Reshaping a minibinder against phosphoribosylformylglycinamidine synthase

The surface this binder covers on gammaproteobacterial phosphoribosylformylglycinamidine synthase, an enzyme of purine biosynthesis, is built mostly from helices and loops. Leucine, isoleucine and tyrosine side chains form a nonpolar patch, with lysines and arginines nearby. The binder, a helical protein of 84 residues, lays its second helix across that patch.

Target sequence: MMEILRGSPALSAFRINKLLARFQAANIPVSTIYAEYVHFADLNAPLGGEDRERLARLLKYGPSLSSHTPTGKLLLVTPRPGTISPWSSKATDIAHNCGLSQVVRLERGVAYYVEAGTLSADQWAVVADELHDRMMESVFDALEEGAKLFASASA

Starting binder: RLEEFVNALSAQFFRALRNDIQAKRSGASSAKQKAAAADARMVYFKLVLALDKFKANGIDPDEKRRLLKQIRKNMKIYEDYVRQ

Backbone model:
């Protein structure tokens, strides 16, 4: 079973403005980008309310924005499925040391919310290419696809 | 603001550490001592995750250095405390 936990903003305004400038130079009409960390917890048992709250507090390690629903097209960037990222190894060990034994593994992605006019498939491919490392990362269209990070090839 | 977050996290850390010290000194119940220790440990690990994030963050180098030093100092205080 899997839990999805929202984190803090992943990119500075400076980094976002650089991305917007690159899209404008490529004649891709992106108006806004918002990016936040999102965490995926692979669980061997349900988290009780107290344990879930503890995990959620642990995973907020940066400034928070006021709570509101992000808008725009979601591009979820994750580590490539089939690998265990260095962040994952550290964070999972930390969760165990905090008494969260239900956590088999933690993984972190970046949820990009892109507001744009109508883009072609080719333009969306350029946007995705700018937002991820093709060698090390994958792009998904929904947060629930984070479950693929934990899907074993040995199924 | 990043600096405001680090200052708030530092305050949370010192509150948790003080509570753990007081629970031990006052002879509080075993359950209260365990809860205070777990809370302090949780905030320590939050410092560890924040350190990892801010080392990778593209922010002003001088601000980054100062904020990382503050986080590392708090981590060192906790590490020394638990060794006693």
């Amino acid at each position: 079973m899997m839990e999805i936990l929202r984190g803090s903003p992943a990119l500075s305004a400076f980094r976002i403005n650089k991305l917007l400038a690159r899209f404008q130079a490529a004649n891709i009409p992106v108006s806004t980008i918002y990016a936040e960390y999102v965490h995926f917890a692979d669980l061997n048992a349900p988290l009780g309310g107290e344990d879930r709250e503890r995990l959620a507090r642990l995973l907020k390690y940066g400034p928070s924005l006021s709570s509101h629903t992000p808008t725009g097209k979601l591009l979820l960037v994750t580590p490539r499925p089939g690998t265990i990222s260095p962040w994952s190894s550290k964070a999972t060990d930390i969760a165990h040391n905090c008494g969260l034994s239900q956590v088999v593994r933690l993984e972190r992605g970046v949820a990009y919310y892109v507001e744009a006019g109508t883009l072609s498939a080719d333009q969306w491919a350029v946007v995705a290419d700018e937002l991820h490392d093709r060698m090390m990362e994958s792009v998904f269209d929904a947060l629930e696809e984070g479950a693929k990070l934990f899907a074993s090839a040995s199924a | 603001r990043l600096e405001e977050f680090v200052n708030a996290l530092s305050a949370q850390f010192f509150r948790a550490l003080r509570n753990d010290i007081q629970a031990k000194r006052s002879g509080a119940s075993s359950a209260k001592q365990k809860a205070a220790a777990a809370d302090a440990r949780m905030v320590y690990f939050k410092l560890v995750l924040a350190l990892d994030k801010f080392k990778a963050n593209g922010i002003d180098p001088d601000e980054k250095r100062r904020l990382l030093k503050q986080i590392r100092k708090n981590m060192k205080i906790y590490e020394d405390y638990v060794r006693q």

All structures and binding changes here come from computation, and none from lab measurement. Each round makes one or more replacements in the binder and compares the result with the parent, meaning the best design so far.

Round 1 combines p.Phe5His, p.Leu49Met, p.Ala50Gly and p.Asp52Leu. On the target, the binder's Phe5 covers Tyr61 through Pro63, Leu49 meets Leu58, Tyr61 and Ile94, Ala50 touches Tyr61, and Asp52 pairs with Lys90. Any binding benefit from this set? Prediction: none, it's a major liability. The variant cannot be placed reliably on the target, and the parent stays. Disturbed packing around target Tyr61 is a plausible cause, but no single replacement can be blamed.

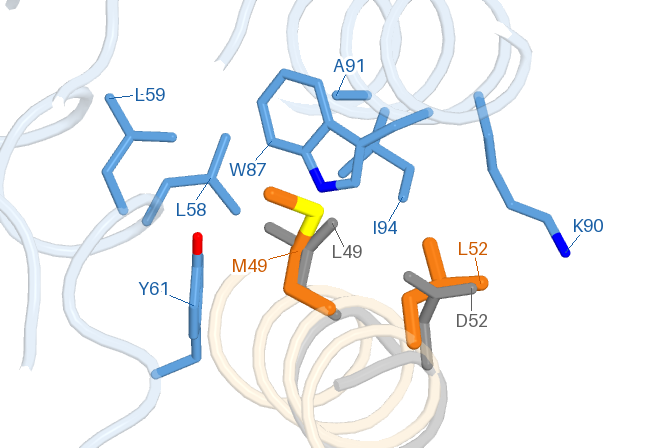
p.Leu49Met and p.Asp52Leu near target Tyr61, Lys90 and Ile94, with old side chains gray, new ones orange and target residues blue. The close-ups each come from a single predicted structure, whose polar contacts are dashed; the text counts only contacts that most of the models share.

Round 2 makes p.Leu2Val in the first helix, where the leucine rests against target Pro63. What's the binding verdict? Prediction: favorable, with stronger binding, so this becomes the parent. Valine only grazes the proline. Elsewhere, binder Met42 gains contact with target Arg57, and binder Lys53 loses its hydrogen bond to target Ser8. These shifts do not clearly explain the gain.

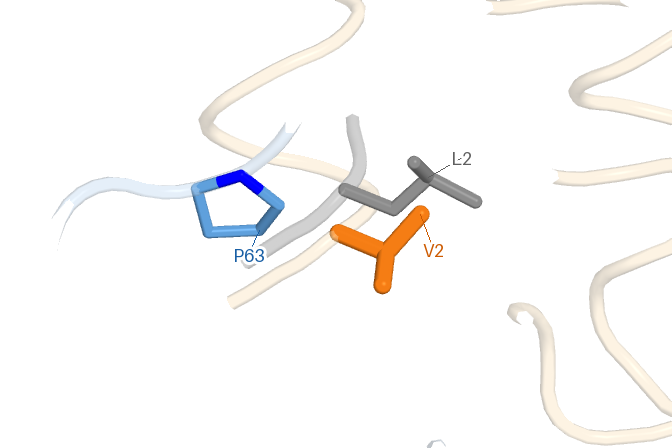
p.Leu2Val beside target Pro63.

Round 3 tries p.Asp60Leu at a loop position with no lasting target contact. Would this variant bind less well than the parent? Prediction: yes, less well, and it is dropped. Leucine also stays clear of the target, while binder Lys46 gains a hydrogen bond to the backbone of target Lys60 and binder Met42 leaves target Arg57. The cost may be indirect, through the loop's shape.

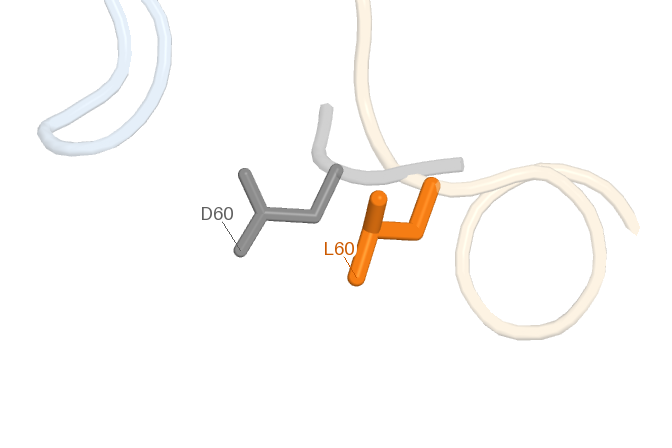
p.Asp60Leu, with the old binder laid onto the new pose and no target residue close enough to draw.

Round 4 brings together p.Arg1Met, p.Leu49Val, p.Asn57Met and p.Pro61Tyr. Binder Leu49 sits on the nonpolar patch, Arg1 brushes target Pro63, Asn57 skims the region around target Ala10, and Pro61 has no steady partner. Is there any binding benefit? Prediction: none, it's a severe setback. No dependable pose emerges, and the set is discarded. Valine may be too short for the patch, though the other replacements could also contribute.

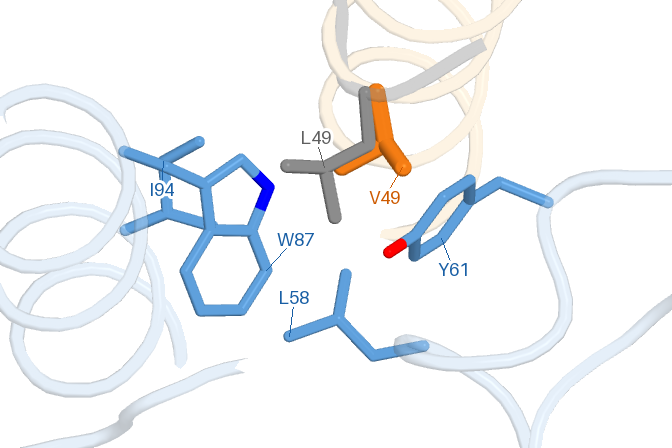
p.Leu49Val laid onto the earlier design's pose, near target Leu58, Tyr61, Trp87 and Ile94.

Round 5 puts p.Gly58Glu in a loop, where the glycine lightly touches target Ser12. What's the verdict on binding? Prediction: indifferent, with no real change, so the parent stands. The glutamate's backbone hydrogen-bonds to Ser12, and the residue lies against target Phe14 and Arg15. Binder Met42 loses target Arg57, which may offset those additions.

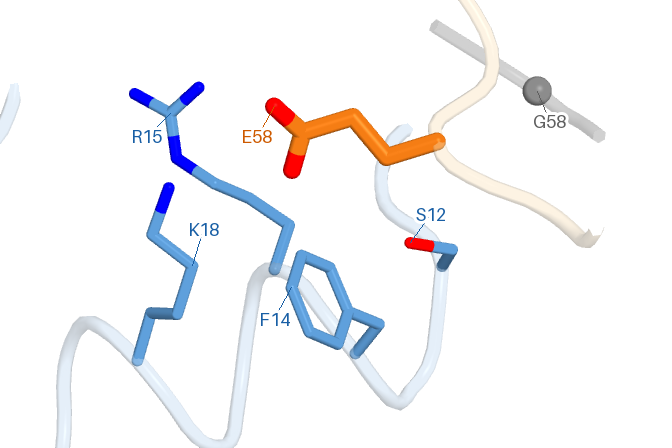
p.Gly58Glu near target Ser12, Phe14, Arg15 and Lys18, with the old binder laid onto the new pose.

Round 6 makes p.Met42Leu in the second helix, where methionine leans on target Arg57. Would the variant bind less well than the parent? Prediction: no, it would bind far better, and it is carried forward. Leucine nestles against both Arg54 and Arg57 of the target, and binder Asp39 forms a salt bridge with Arg57. Arginine has a nonpolar stem beneath its charged tip, so the less flexible leucine may steady the stem while the aspartate meets the charge.

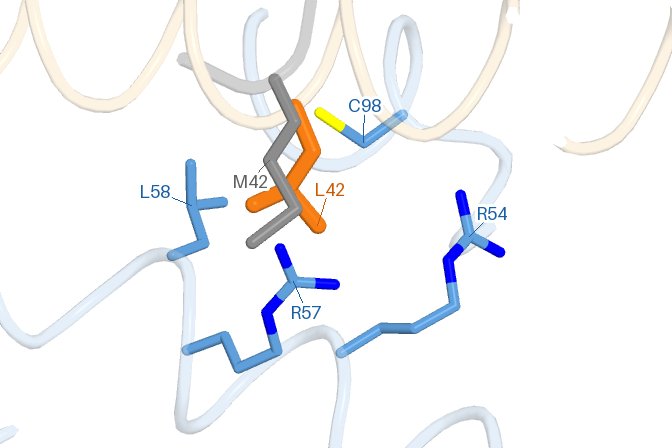
p.Met42Leu among target Arg54, Arg57, Leu58 and Cys98.

Round 7 tests p.Lys53Tyr, farther along that helix. The lysine hydrogen-bonds to the backbone of target Pro9 and lies against target Tyr37, Tyr61 and Gly62. Any binding benefit here? Prediction: yes, a benefit, and tyrosine joins the parent. It keeps those contacts and adds target Ser8 and Pro63, suggesting that a broad ring fills this space better. Binder Asp52 also gains a salt bridge with target Arg108, while binder Phe54 leaves Pro63.

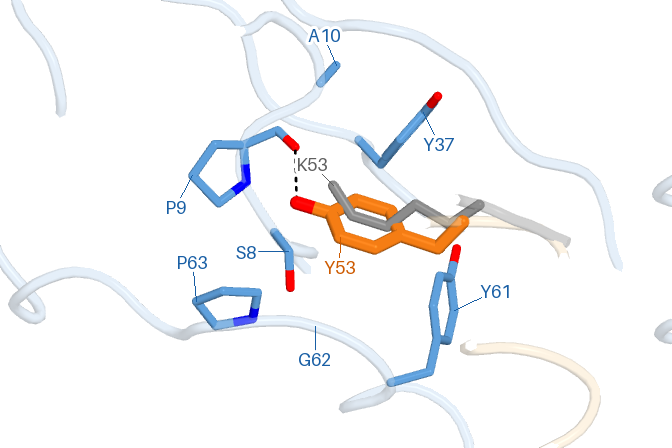
p.Lys53Tyr among target Ser8, Pro9, Tyr37, Tyr61 and Pro63.

Round 8 adds a hydroxyl through p.Phe45Tyr, on a ring that covers target Ile94, Asn97 and Cys98. What's the binding verdict? Prediction: indifferent, so phenylalanine stays. Tyrosine preserves the packing and hydrogen-bonds to Asn97. That bond may only repay the cost of taking the hydroxyl out of water.

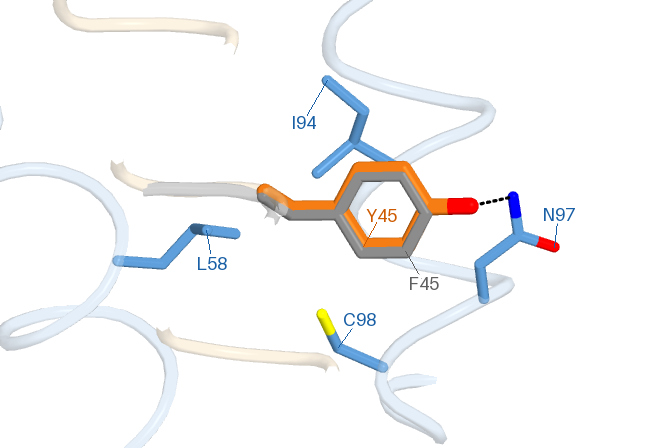
p.Phe45Tyr against target Ile94, Asn97 and Cys98.

Round 9 tries p.Gly58His. In the current parent, the glycine's backbone hydrogen-bonds to target Ser12. Would the histidine variant bind less well? Prediction: no, about as well, and the parent is retained. Histidine touches target Ala10 and Leu11 and bonds to the Ala10 backbone, apparently trading one foothold for a comparable one.

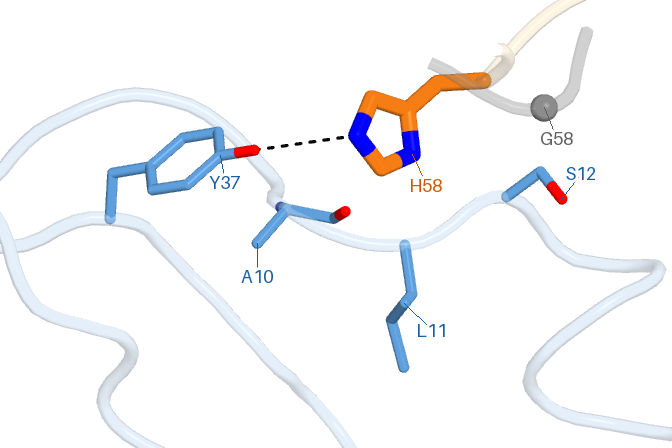
p.Gly58His near target Ala10, Leu11 and Ser12.

Round 10 groups p.Ala31Ser, p.Phe45Tyr, p.Ala56Glu and p.Met75Ile. Binder Ala31 and Met75 have no steady target contact, Phe45 covers the area around target Ile94, and Ala56 grazes target Tyr37. Any binding benefit from the group? Prediction: no benefit, no harm, and nothing is kept. The tyrosine again bonds to target Asn97, and the glutamate pairs with target Arg108 as binder Asp52 switches to target Lys90. Positions 31 and 75 remain uninvolved. Binder Leu42 and Val48 lose some packing, so gains and losses may cancel.

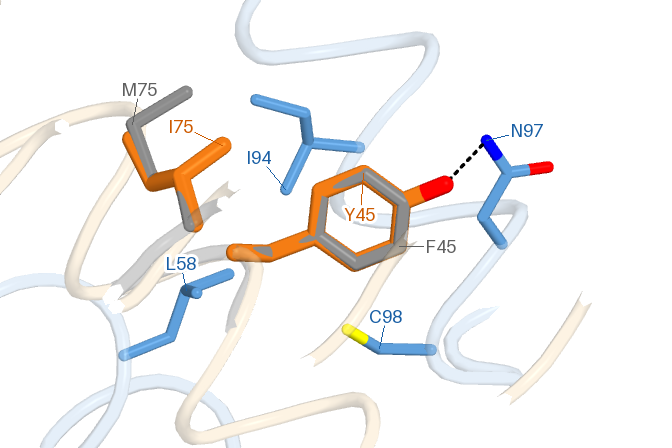
p.Phe45Tyr and p.Met75Ile, shown with target Leu58, Ile94, Asn97 and Cys98.

Round 11 isolates p.Ala56Glu, at the alanine that skims target Tyr37. What's the verdict on it alone? Prediction: no real change in binding, so alanine stays. Glutamate hydrogen-bonds to Tyr37 and pairs with target Arg108, while binder Asp52 again moves to target Lys90. Handing the arginine from one acid to another probably adds little.

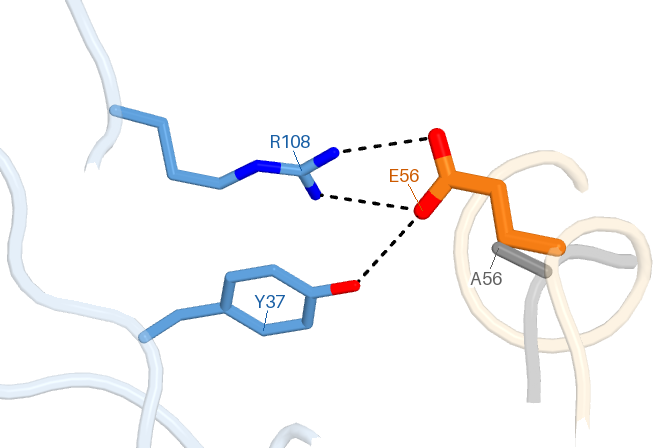
p.Ala56Glu beside target Tyr37 and Arg108.

Round 12 makes p.Leu49Ala, where the leucine sits among target Leu58, Tyr61 and Ile94. Would this variant bind less well than the parent? Prediction: yes, far less well, and leucine is retained. Alanine reaches only Tyr61, and its binder neighbors Phe45, Val48 and Ala50 lose packing too. The leucine appears to anchor this whole stretch of helix, which fits the poor showing of both earlier sets that replaced it.

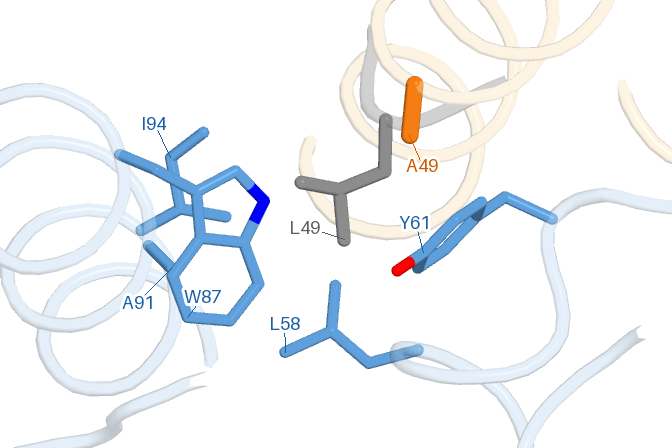
p.Leu49Ala facing target Leu58, Tyr61, Trp87 and Ile94.

Round 13 introduces p.Val2Trp, where valine is just within reach of target Pro63. Any binding benefit from the larger side chain? Prediction: neither benefit nor harm, so valine remains. Tryptophan does settle against the proline, but so did the starting leucine, suggesting that close packing from this position is worth little.

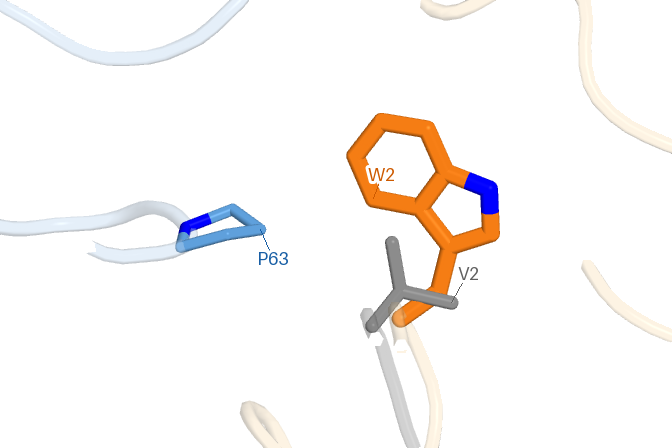
p.Val2Trp beside target Pro63.

Round 14 combines p.Val2Asn, p.Gln12Glu, p.Asn57Met and p.Gly58Glu. Binder Val2 grazes target Pro63, Gln12 grazes target Arg57, and Asn57 skims target Pro9 and Ser12, while the Gly58 backbone bonds to that serine. What's the binding verdict? Prediction: favorable, with stronger binding, and all four enter the parent.

Binder Glu12 now forms a salt bridge with target Arg57. Binder Glu58 keeps the backbone bond, rests on target Phe14 and pairs with target Lys18. The methionine lies against target Ser12, and the asparagine hardly meets Pro63. Matching the target's positive charges is a plausible explanation, but credit cannot be assigned, and p.Gly58Glu alone was neutral in an earlier parent.

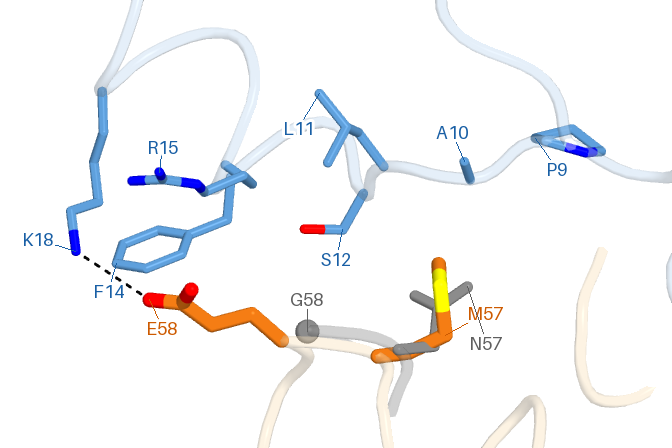
p.Gly58Glu and p.Asn57Met near target Ser12, Phe14, Arg15 and Lys18.

Round 15 tests p.Leu42Lys, where leucine contacts target Arg54, Arg57 and Cys98. Would the lysine variant bind less well? Prediction: yes, less well, so it is set aside. Lysine still touches Cys98 but brings a positive charge close to Arg54, and binder Glu12 and Asp39 lose their salt bridges to Arg57. Repulsion probably unsettles the area, despite a new hydrogen bond from binder Lys46 to the Arg57 backbone.

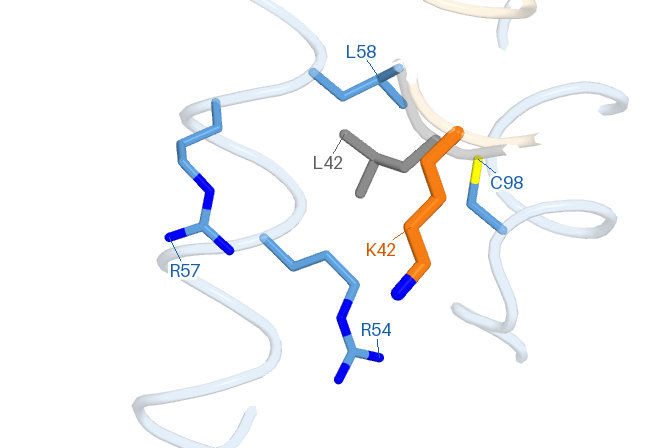
p.Leu42Lys among target Arg54, Arg57 and Cys98.

Round 16 makes p.Arg41Leu, at an arginine that hydrogen-bonds to the backbone of target Asn97. Is there any binding benefit? Prediction: no benefit, no harm, and the parent stands. Leucine gives up the bond and only brushes Asn97, which implies that the bond contributes little.

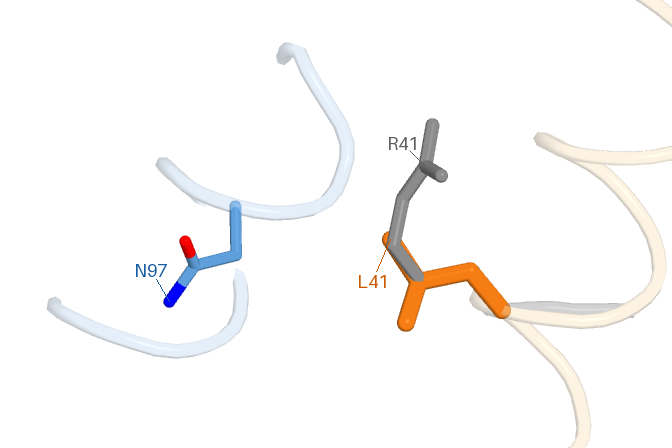
p.Arg41Leu beside target Asn97.

Round 17 tries p.Arg41Lys at the same contact with target Asn97, this time preserving the charge. What's the verdict on binding? Prediction: indifferent, so arginine stays. Lysine also makes only glancing contact. With leucine and lysine faring alike, charge seems unimportant here.

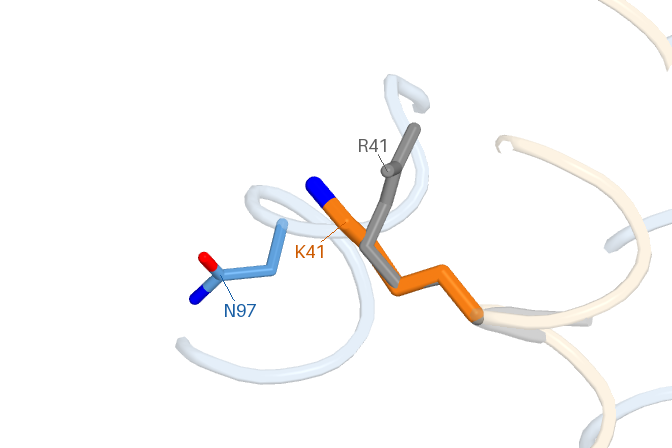
p.Arg41Lys beside target Asn97.

Round 18 applies p.Phe45Tyr to the current parent, whose ring still covers target Ile94, Asn97 and Cys98. Would it bind less well? Prediction: no, about as well, and it is not adopted. The hydrogen bond to Asn97 returns with the packing intact, again suggesting that the hydroxyl is optional.

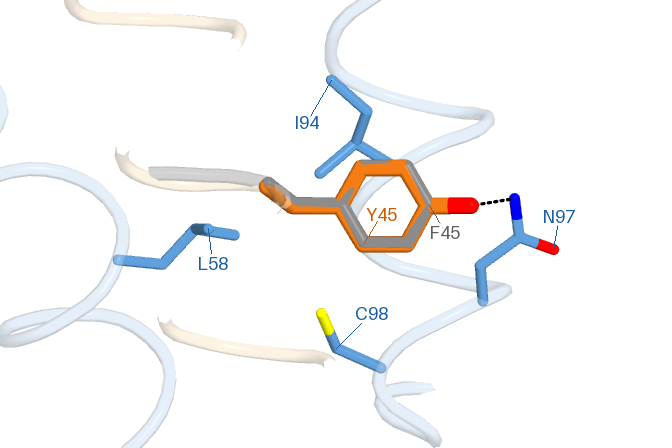
p.Phe45Tyr near target Leu58, Ile94, Asn97 and Cys98.

Round 19 makes p.Ile59Val in the loop, where isoleucine lightly touches target Ser12. Any binding benefit? Prediction: none, but no harm either, and the parent is kept. Valine's contact is just as faint, so the missing methyl group probably did little at the interface.

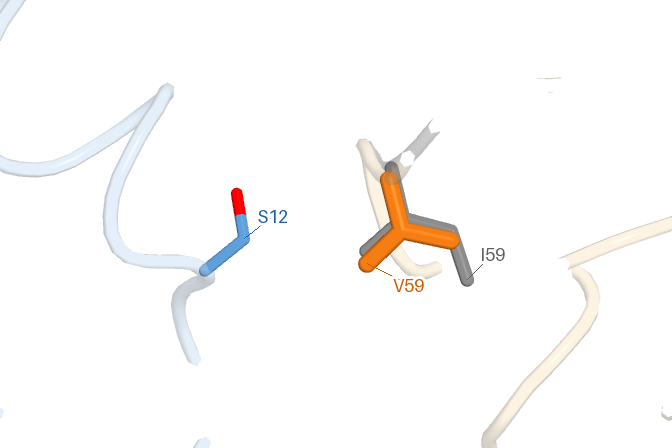
p.Ile59Val beside target Ser12.

The best design overall is the one from round 14, predicted to bind far better than the start and modelled with a confident interface. Relative to the start, it carries p.Leu2Asn, p.Gln12Glu, p.Met42Leu, p.Lys53Tyr, p.Asn57Met and p.Gly58Glu.

Final binder: RNEEFVNALSAEFFRALRNDIQAKRSGASSAKQKAAAADARLVYFKLVLALDYFKAMEIDPDEKRRLLKQIRKNMKIYEDYVRQ

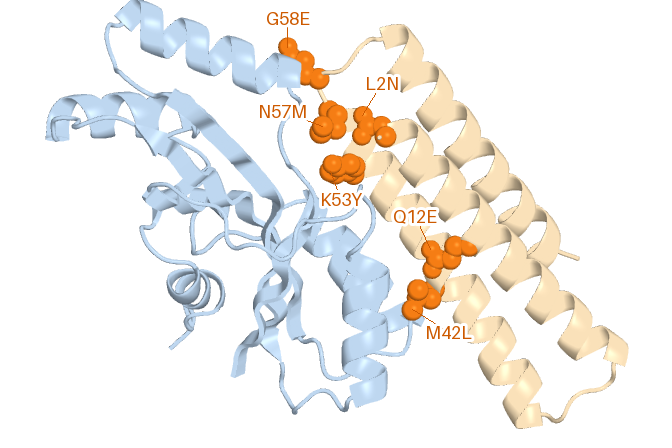
The final complex, with the target pale blue, the binder pale orange and side chains that differ from the start as orange spheres.

For this target, the predictions favor a nonpolar center on the binder's second helix. That means leucine at 49 against target Leu58, Tyr61 and Ile94, leucine at 42 against target Arg54 and Arg57, and tyrosine at 53 beside target Tyr37 and Tyr61. Either phenylalanine or tyrosine serves at 45. Binder Phe5 and Ala50 also cover target Tyr61, though neither is tested alone.

Around that center, the favored design meets positive charges with acids: binder Glu12 and Asp39 face target Arg57, Asp52 faces target Arg108, and Glu58 faces target Lys18. Extra polar contacts do not automatically improve predicted binding, and binder positions 41, 56 and 59 tolerate the alternatives tried. The predictions argue against shrinking the binder's Leu49, placing a positive charge at 42, or exchanging its loop Asp60 for leucine, even though that residue has no steady contact with the target.